Reading a series of nanobody variants against bacterial acylphosphatase

How do you grip the outside of a helix where alanine and leucines sit beside charged and polar side chains? That is the problem at this site on a bacterial acylphosphatase: a binder has to cover the greasy surface while leaving nearby polar groups either in water or with a partner. Every structure and binding outcome here is a computed prediction, not a measurement.

The target sequence: MSTISLQVYGKVQGVYYRASTRDQALALGLTGWVRNMPDGTVLLHASGTVAQLKALEAWCKKGPRGAEVSKLVKMELPEQEFENFIVVR

The starting nanobody: QLQLVESGGGLVQAGGSLRLSCTASGSTYIMGWFRQGPGKEREFVASIILSGGNTYYADSVKGRFTISRDNAKNTLYLQMNSLKSEDTAVYYCAAVRRGPGLILERHWGKGTRVTVSS

Folding the sequences together gives this model.
């Protein structure tokens, strides 16, 4: 089990990005959270297998219809456990 | 309270097939299968997002397992072909539905045991 951070830049707030990310992460069996950041980016932390995390990363590069992702910054984090995958305000 | 009832587990020889079923007592957004082998953590197997019908598979089962759903019966299926000894596990049905405060909640069934003999 691994934990990563993804920070997503572009037209990513107000386009259903957080809710769609939660749905994708839940479908993939991941735990963690996603939130809008004051700088206009979307930040998420996710925990799961390397394969599941790679699938989420690939989806995040596209995002939902209406999103325009310009850059995605990935960081590996110390392993962390979460109970669910939630949208944080 | 959402209830998930699994069936279809059993003993099968390697190379064989089984079909698991899971019936949900209410509406769901996402359904899926997870499994827990002896001495291992629960791991993702397959899932389906009900709107749009998108499916996802763990690499270890891709090409051998097929997830599907009968909307009329509110029932999730997992067709497992070309079974291997490493597929031996308790298989859990999982579902995601809307909880209070627009928080999505994951619910688990009790599990159905699959044993693959070599």
């Amino acid at each position: 089990m691994s934990t990563i951070s993804l920070q997503v830049y572009g037209k990513v707030q107000g386009v259903y990005y957080r809710a769609s990310t939660r749905d994708q992460a839940l479908a993939l069996g991941l735990t963690g959270w996603v939130r809008n950041m004051p700088d206009g980016t979307v930040l998420l932390h996710a925990s799961g297998t390397v394969a599941q995390l790679k699938a989420l990363e690939a989806w995040c590069k596209k995002g939902p219809r209406g999103a325009e992702v310009s850059k995605l910054v990935k960081m590996e984090l110390p392993e962390q456990e979460f109970e669910n995958f939630i949208v944080v305000r | 309270q959402l209830q998930l009832v699994e069936s279809g587990g059993g003993l099968v020889q390697a190379g064989g097939s089984l079909r698991l079923s899971c019936t949900a007592s209410g509406s769901t957004y996402i359904m899926g299968w997870f499994r827990q082998g002896p001495g291992k953590e629960r791991e993702f197997v397959a899932s389906i997002i009900l709107s749009g019908g998108n499916t996802y598979y763990a690499d270890s089962v891709k090409g051998r397992f097929t997830i599907s759903r009968d909307n009329a019966k509110n029932t999730l299926y997992l067709q497992m072909n070309s079974l291997k000894s490493e597929d031996t596990a308790v298989y859990y049905c999982a579902a995601v539905r809307r909880g209070p405060g627009l928080i999505l909640e994951r619910h688990w069934g009790k599990g159905t045991r699959v044993t693959v003999s070599s």

Numbering is sequential along each chain, not by an antibody scheme, and residues belong to the nanobody unless marked as the target's. Each step is made on, and compared with, the template, meaning the best design so far.

Step 1. Once p.Ile30Tyr/p.Ser47Tyr is in place, the nanobody is predicted to bind far more loosely. In the template, Ile30 rests against target Asp23 and Ala27 on the helix, while Ser47 touches that alanine and hydrogen bonds to its backbone. The variant cannot be placed reliably. Two large rings may crowd the helix, though their effects cannot be separated.

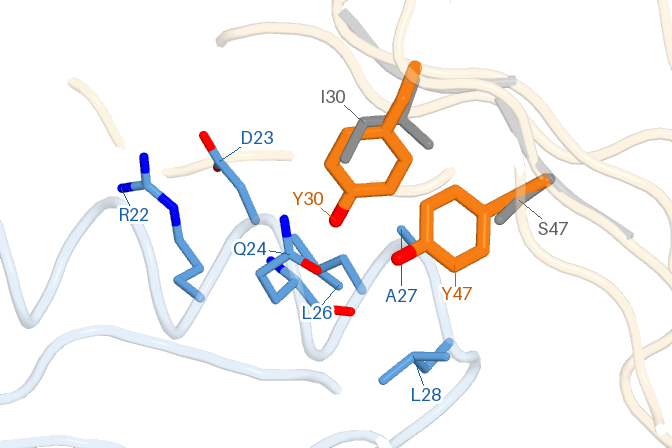
The p.Ile30Tyr/p.Ser47Tyr variant on the template's pose near target Asp23 and Ala27, with old side chains gray, new ones orange and target residues blue. Dashes in these pictures mark polar contacts in a single prediction; the discussion ignores those that don't recur across predictions.

Step 2. Predicted binding for p.Ser47Met/p.Leu104Gln/p.Arg106Val seems far weaker than for the template. Leu104, in the third binding loop, lies against target Arg22 and Leu26, and Arg106 hydrogen bonds to the backbone of target Leu26. No dependable complex emerges. Removing two polar side chains while making a greasy one polar plausibly mismatches the surface.

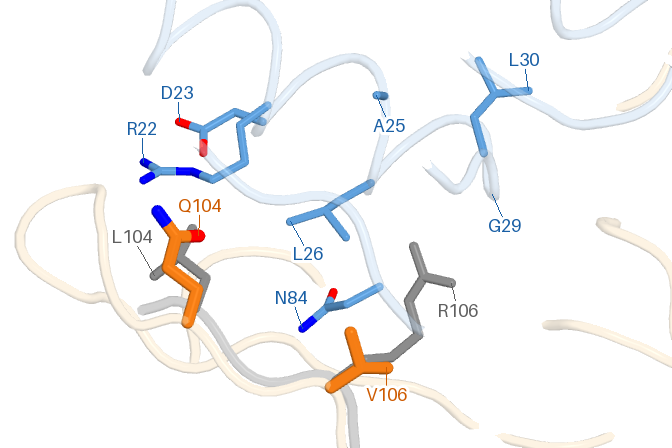
The p.Leu104Gln/p.Arg106Val changes on the template's pose, near target Arg22, Leu26 and Asn84.

Step 3. Swapping in p.Ser47Arg/p.Leu104Ile is expected to leave a much weaker binder, and its docking is uncertain. Arginine puts a long, charged chain where serine meets target Ala27, while isoleucine branches earlier than the leucine covering target Leu26. Either could spoil the fit.

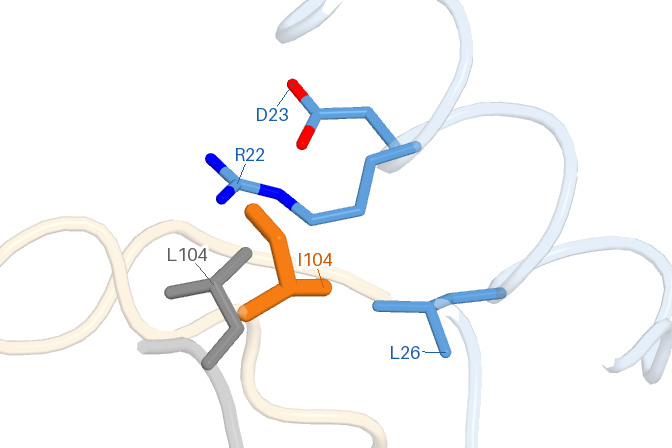
The p.Leu104Ile change beside target Arg22, Asp23 and Leu26.

Step 4. Swapped into the template, p.Leu104Trp impairs predicted binding. Besides covering target Arg22 and Leu26, Leu104 hydrogen bonds through its backbone to target Asn84. Tryptophan is also hydrophobic, but its fused rings may be awkward to seat here. Without a trustworthy pose, that remains an inference.

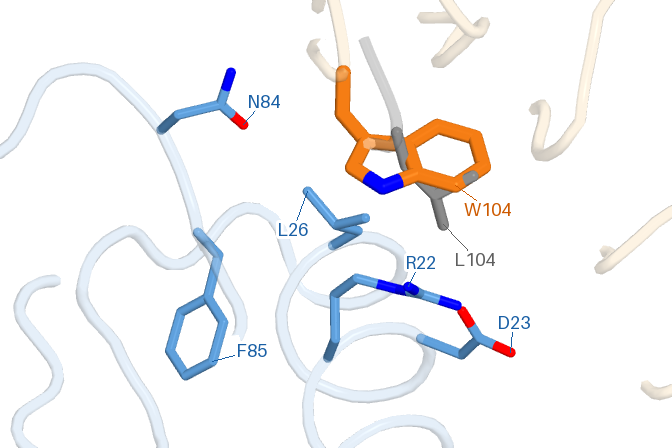
The p.Leu104Trp change with target Arg22, Leu26, Asn84 and Phe85.

Step 5. With p.Ser47Ile in place, the nanobody is modelled as binding far more loosely, with no clear orientation. This isolates position 47, in the framework sheet. Isoleucine is bulkier than serine and has no hydroxyl to offer the backbone of target Ala27, so crowding, a missing hydrogen bond or both could be responsible.

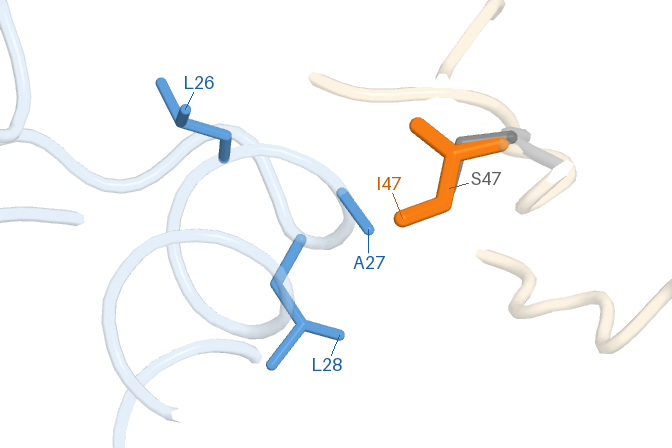
The p.Ser47Ile change on the template's pose, facing target Leu26, Ala27 and Leu28.

Step 6. Computed binding strength for p.Tyr56Phe/p.Leu104Gln seems lower than for the template. Tyr56 leans on target Ala27 and hydrogen bonds to target Gln24. Phenylalanine keeps the ring without the hydroxyl, and glutamine presumably suits target Leu26 less well than leucine does. The new contacts are too uncertain to apportion blame.

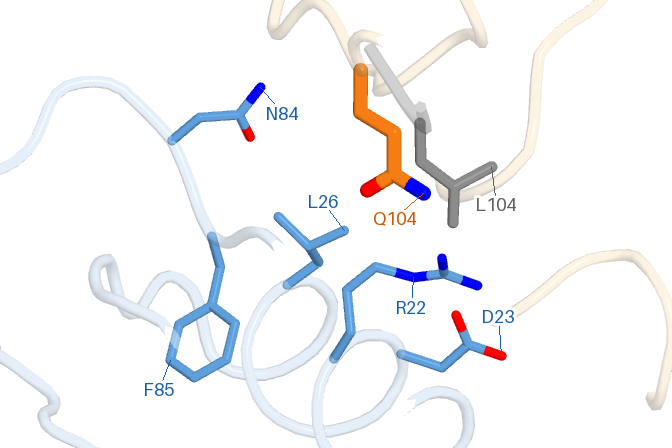
The p.Leu104Gln change near target Arg22, Leu26 and Asn84.

Step 7. Swapping in p.Gly52Thr is predicted to give a stronger binder, and this becomes the template. Neither residue at this position in the second binding loop keeps in contact with the target, so contacts do not explain the gain. Replacing a flexible glycine might steady the loop.

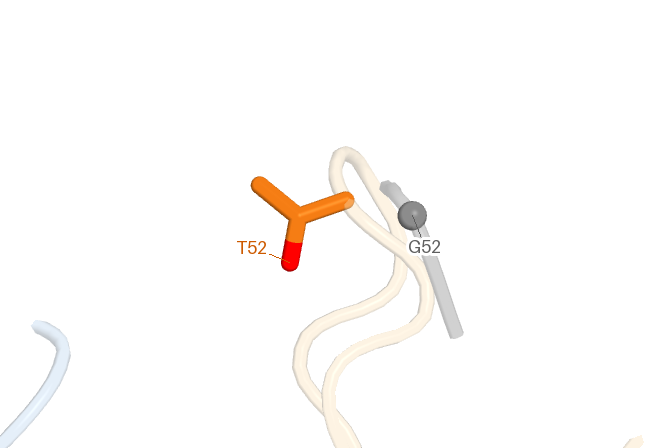
The p.Gly52Thr change, with no target residue close enough to draw.

Step 8. Introduced into the template, p.Ser47Lys/p.Leu102Phe/p.Leu104Ile severely impairs predicted binding and leaves the pose unresolved. The backbone of Leu102 hydrogen bonds to target Arg22 in the template, which phenylalanine could in principle also do. Given step 5, lysine opposite target Ala27 is a likely culprit, though reshaping position 104 may contribute.

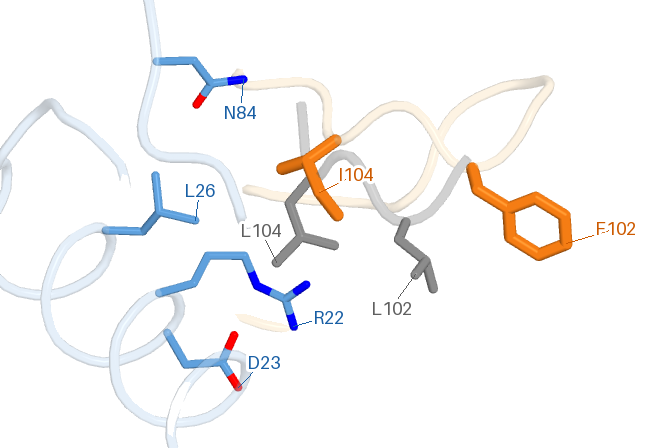
The p.Leu102Phe/p.Leu104Ile changes on the template's pose, by target Arg22, Leu26 and Asn84.

Step 9. Once p.Tyr29Asp/p.Ile30Thr/p.Tyr56Arg is made, binding is expected to be far looser. Tyr29, in the first binding loop, touches and hydrogen bonds to target Asp23, which an aspartate might repel. Threonine offers less greasy surface than Ile30, and arginine replaces a ring that now spans target Gln24, Ala27 and Leu28. No reliable structure shows which matters most.

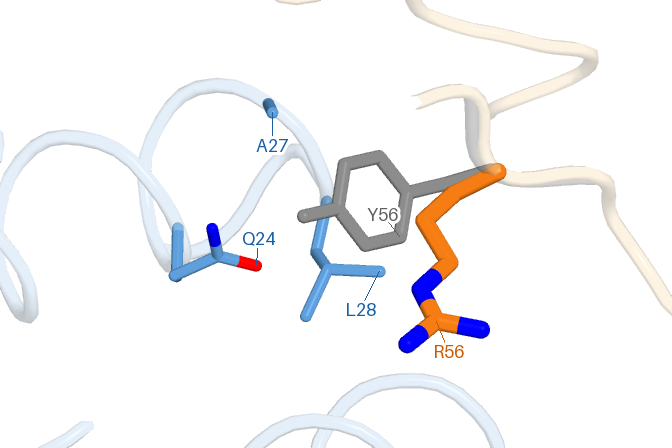
The p.Tyr56Arg change on the template's pose, against target Gln24, Ala27 and Leu28.

Step 10. Modelled binding for p.Tyr29Asn/p.Ile30Asn/p.Leu102Glu seems much weaker than for the template, and the arrangement is uncertain. Two small amides replace the side chains covering target Asp23 and Ala27, probably at a cost in packing. Any attraction between Glu102 and target Arg22 appears insufficient to compensate.

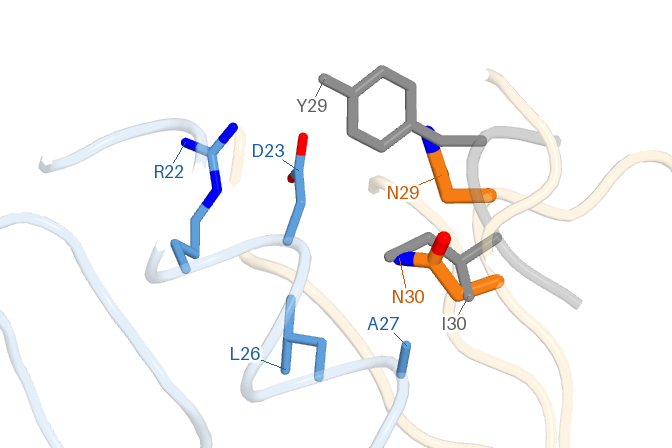
The p.Tyr29Asn/p.Ile30Asn changes beside target Arg22, Asp23 and Ala27.

Step 11. Swapping in p.Ile30His/p.Ile49Arg/p.Asn54Tyr is predicted to leave a far weaker binder, with no convincing placement. Both isoleucines press on target Asp23 and Ala27 in the template, whereas Asn54 has no lasting contact. Histidine and arginine could pair with an aspartate, but probably make poor neighbours for the alanine's methyl group.

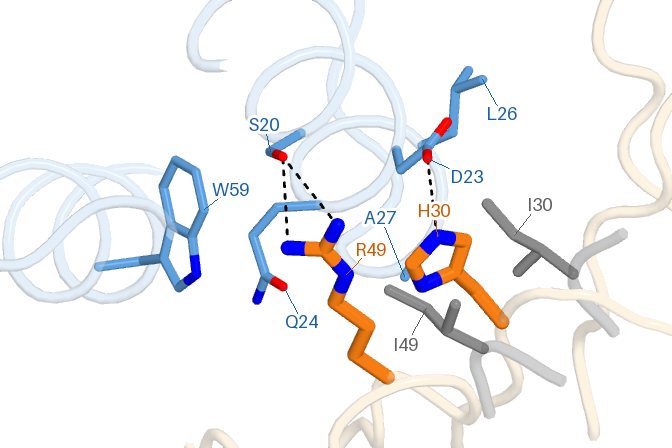
The p.Ile30His/p.Ile49Arg changes around target Asp23, Gln24 and Ala27.

Step 12. Swapped into the template, p.Tyr29Lys/p.Asn54Thr greatly boosts predicted binding, and both changes carry forward. Lys29 gives up the tyrosine's contacts with target Asp23 and sits near the likewise positive target Arg22. Thr54 only grazes target Gln24, which Ile49 now also reaches. That extra packing may help, but the contacts hardly explain so large a gain, and neither change can be credited alone.

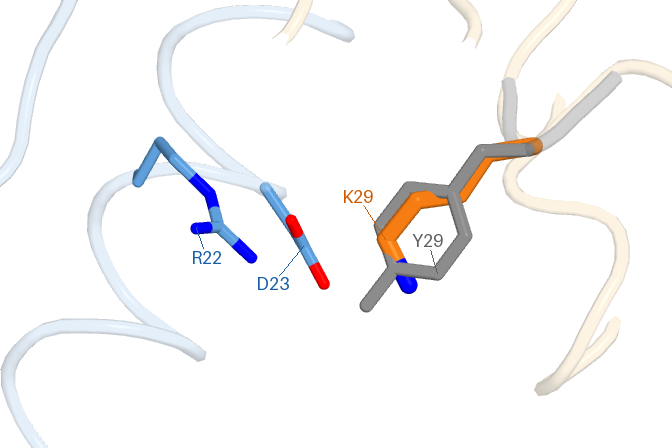
The p.Tyr29Lys change next to target Arg22 and Asp23.

Step 13. With p.Ser47Asn/p.Ile49Asp/p.Tyr56Phe in place, the nanobody is computed to bind far more loosely, in a shifted pose. Asn47 hydrogen bonds to target Gln24 instead of the Ala27 backbone, Asp49 loses the isoleucine's hold on the helix, and Phe56 moves to target Ala58 and Trp59. Val96 picks up target Ala27 and Phe34 slides from target Gly29 to target Leu28, but Leu104 loses its bond to target Asn84. The new contacts seem a poor exchange for the old.

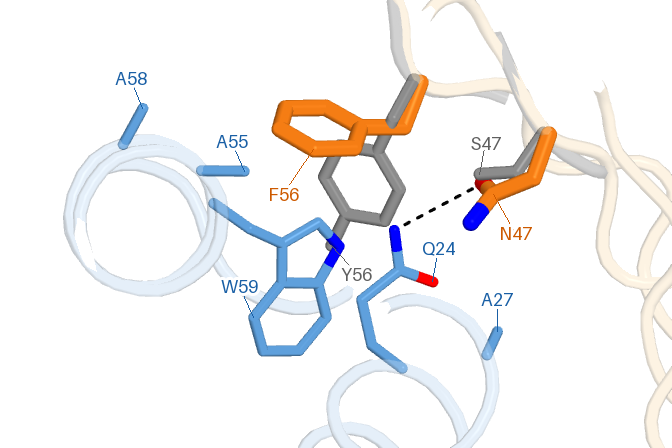
The p.Ser47Asn/p.Tyr56Phe changes near target Gln24, Ala58 and Trp59, with the old binder laid onto the new pose.

Step 14. Predicted affinity for p.Lys29Asn/p.Ile49Tyr/p.Leu104Gln seems far lower than for the template. Ile49 fits against target Asp23, Gln24 and Ala27, where tyrosine may be too large. The variant also drops the charge at 29 and the greasy side chain at 104, and its own contacts cannot be read with confidence.

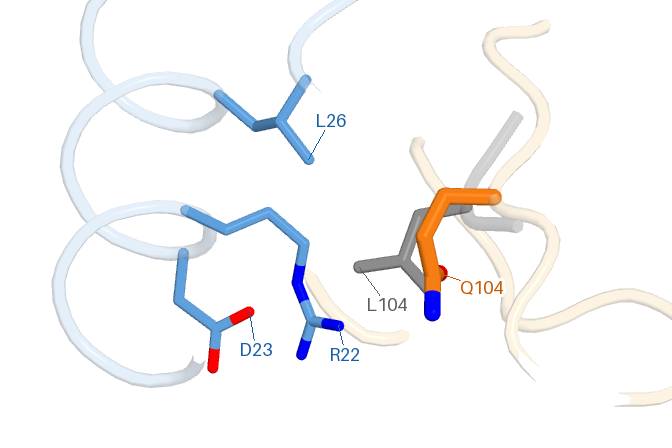
The p.Leu104Gln change on the template's pose, beside target Arg22, Asp23 and Leu26.

Step 15. Swapping in p.Ser47Leu/p.Ile49Arg is expected to give a much weaker binder, without a settled pose. Both original residues touch target Ala27. Enlarging both, while removing a hydroxyl and adding a charge, plausibly holds the helix away from the framework.

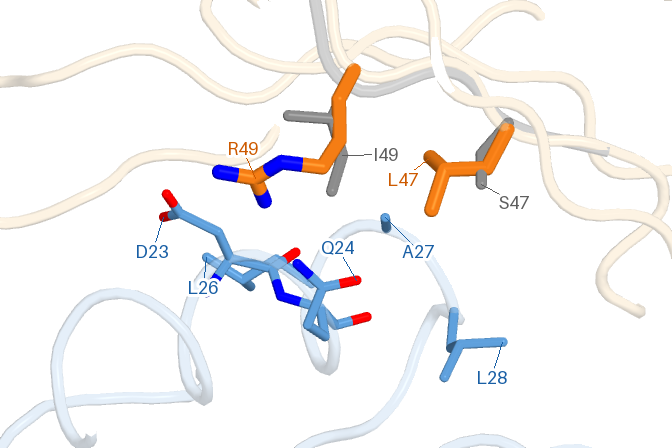
The p.Ser47Leu/p.Ile49Arg changes on the template's pose, along target Asp23, Gln24 and Ala27.

Step 16. Placed in the template, p.Ile49Val/p.Tyr56His sharply impairs modelled binding. Valine is just one carbon smaller than isoleucine, and histidine is still aromatic, yet no dependable complex results. The shorter pair may fail to reach across target Gln24, Ala27 and Leu28, suggesting that trimming can be costly too.

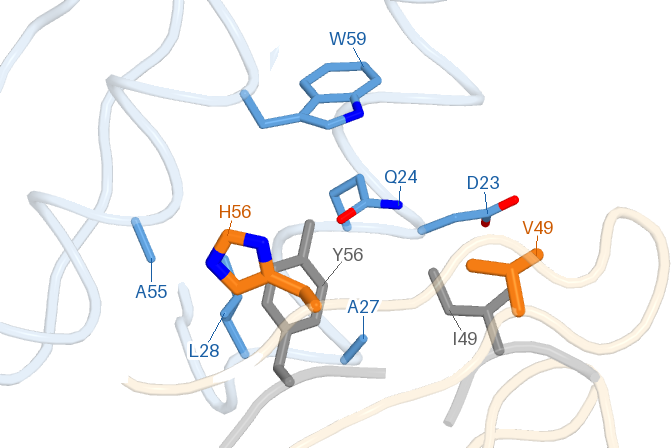
The p.Ile49Val/p.Tyr56His changes with target Gln24, Ala27 and Leu28.

Step 17. Once p.Thr52Asp/p.Leu102Gly/p.Glu105Gln is made, the nanobody is predicted to bind more tightly, and it becomes the template. Positions 52 and 102 have no persistent target contact immediately before or after, and Gln105 merely brushes target Asn84. Elsewhere, Phe44 leaves target Gln52, Ile49 leaves target Asp23, and Arg98 approaches the like charge of target Arg22. These contacts do not account for the improvement.

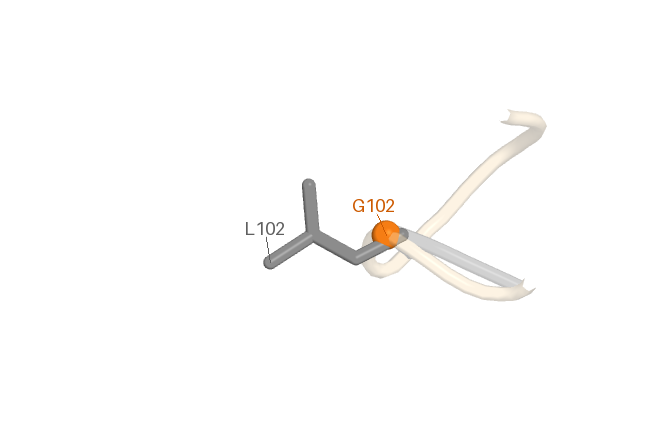
The p.Leu102Gly change, with no target residue near enough to show.

Step 18. Computed binding strength for p.Leu104Tyr seems about level with the template, which keeps its leucine. Tyrosine retains the packing against target Arg22 and the backbone bond to target Asn84. It lets go of target Leu26, but Ile30 takes up that residue and Arg98 is no longer close to target Arg22, so the effects may cancel.

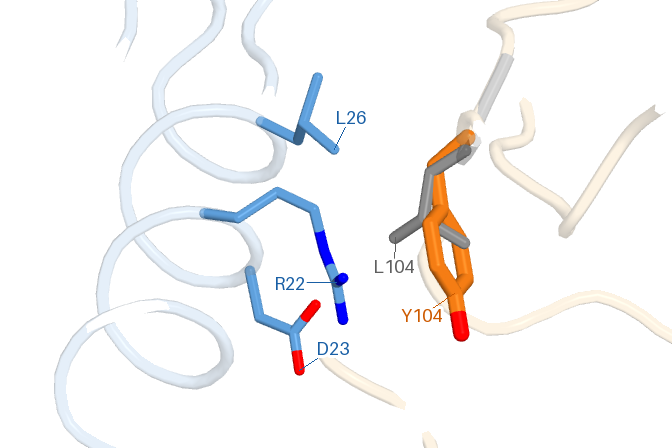
The p.Leu104Tyr change by target Arg22, Asp23 and Leu26.

Step 19. Swapping in p.Ser47Tyr/p.Ile49Asn is predicted to leave a far weaker binder whose position is unclear. A large ring replaces the serine at the backbone of target Ala27, and an amide replaces the isoleucine against target Gln24 and Ala27. Crowding and poorer hydrophobic cover are both plausible.

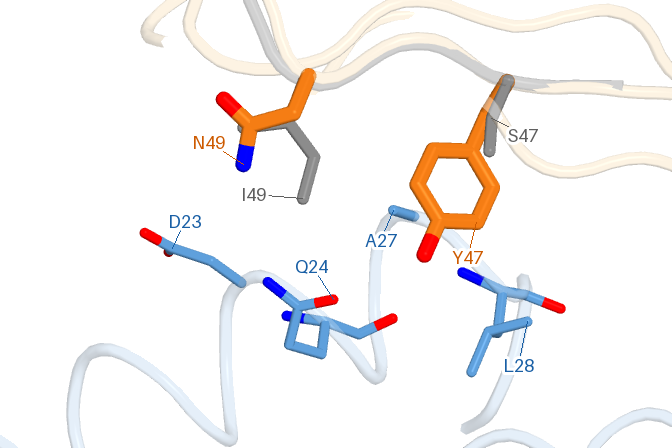
The p.Ser47Tyr/p.Ile49Asn changes on the template's pose, near target Gln24, Ala27 and Leu28.

The best design overall comes from step 17: QLQLVESGGGLVQAGGSLRLSCTASGSTKIMGWFRQGPGKEREFVASIILSDGTTYYADSVKGRFTISRDNAKNTLYLQMNSLKSEDTAVYYCAAVRRGPGGILQRHWGKGTRVTVSS

It differs from the start by p.Tyr29Lys/p.Gly52Asp/p.Asn54Thr/p.Leu102Gly/p.Glu105Gln and is predicted to bind far more strongly, with a confidently modelled interface. In this model Lys29 forms a salt bridge with target Asp23 while remaining near target Arg22.

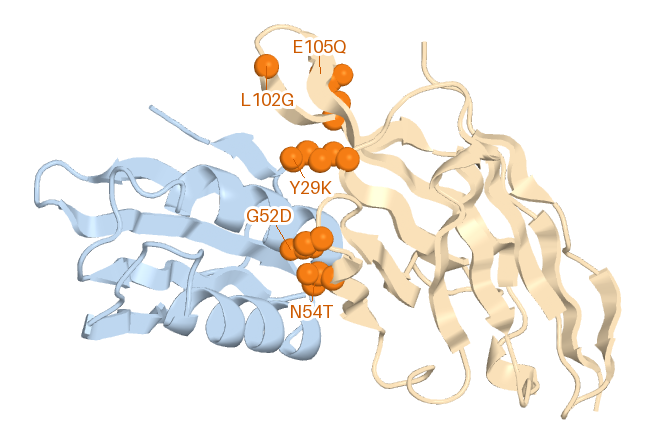
The whole final complex, with the target pale blue, the binder pale orange and side chains that differ from the start as orange spheres.

What the predictions favor is a close fit around target Ala27. Position 47 is best served by a small hydrogen bond donor: every variant replacing the serine fares far worse, although only isoleucine is tested alone. Around it they favor hydrophobic isoleucines at 30 and 49, and tyrosine at 56 for its ring and its bond to target Gln24, all inferred from combined changes. Phe34, Phe44 and Val96, never varied, cover target Gly29, Leu28 and Leu26 respectively, and Arg106 supplies a hydrogen bond to the backbone of target Leu26. Position 104 accepts leucine or tyrosine against target Arg22, with its backbone bonded to target Asn84, but does less well with tryptophan.

The predicted gains come from the rim and beyond, among positions 29, 52, 54, 102 and 105, often without an explanation in the contacts. The models therefore favor varying those outer positions while avoiding bulk at 47 and charged, polar or resized replacements for the side chains that cover the helix.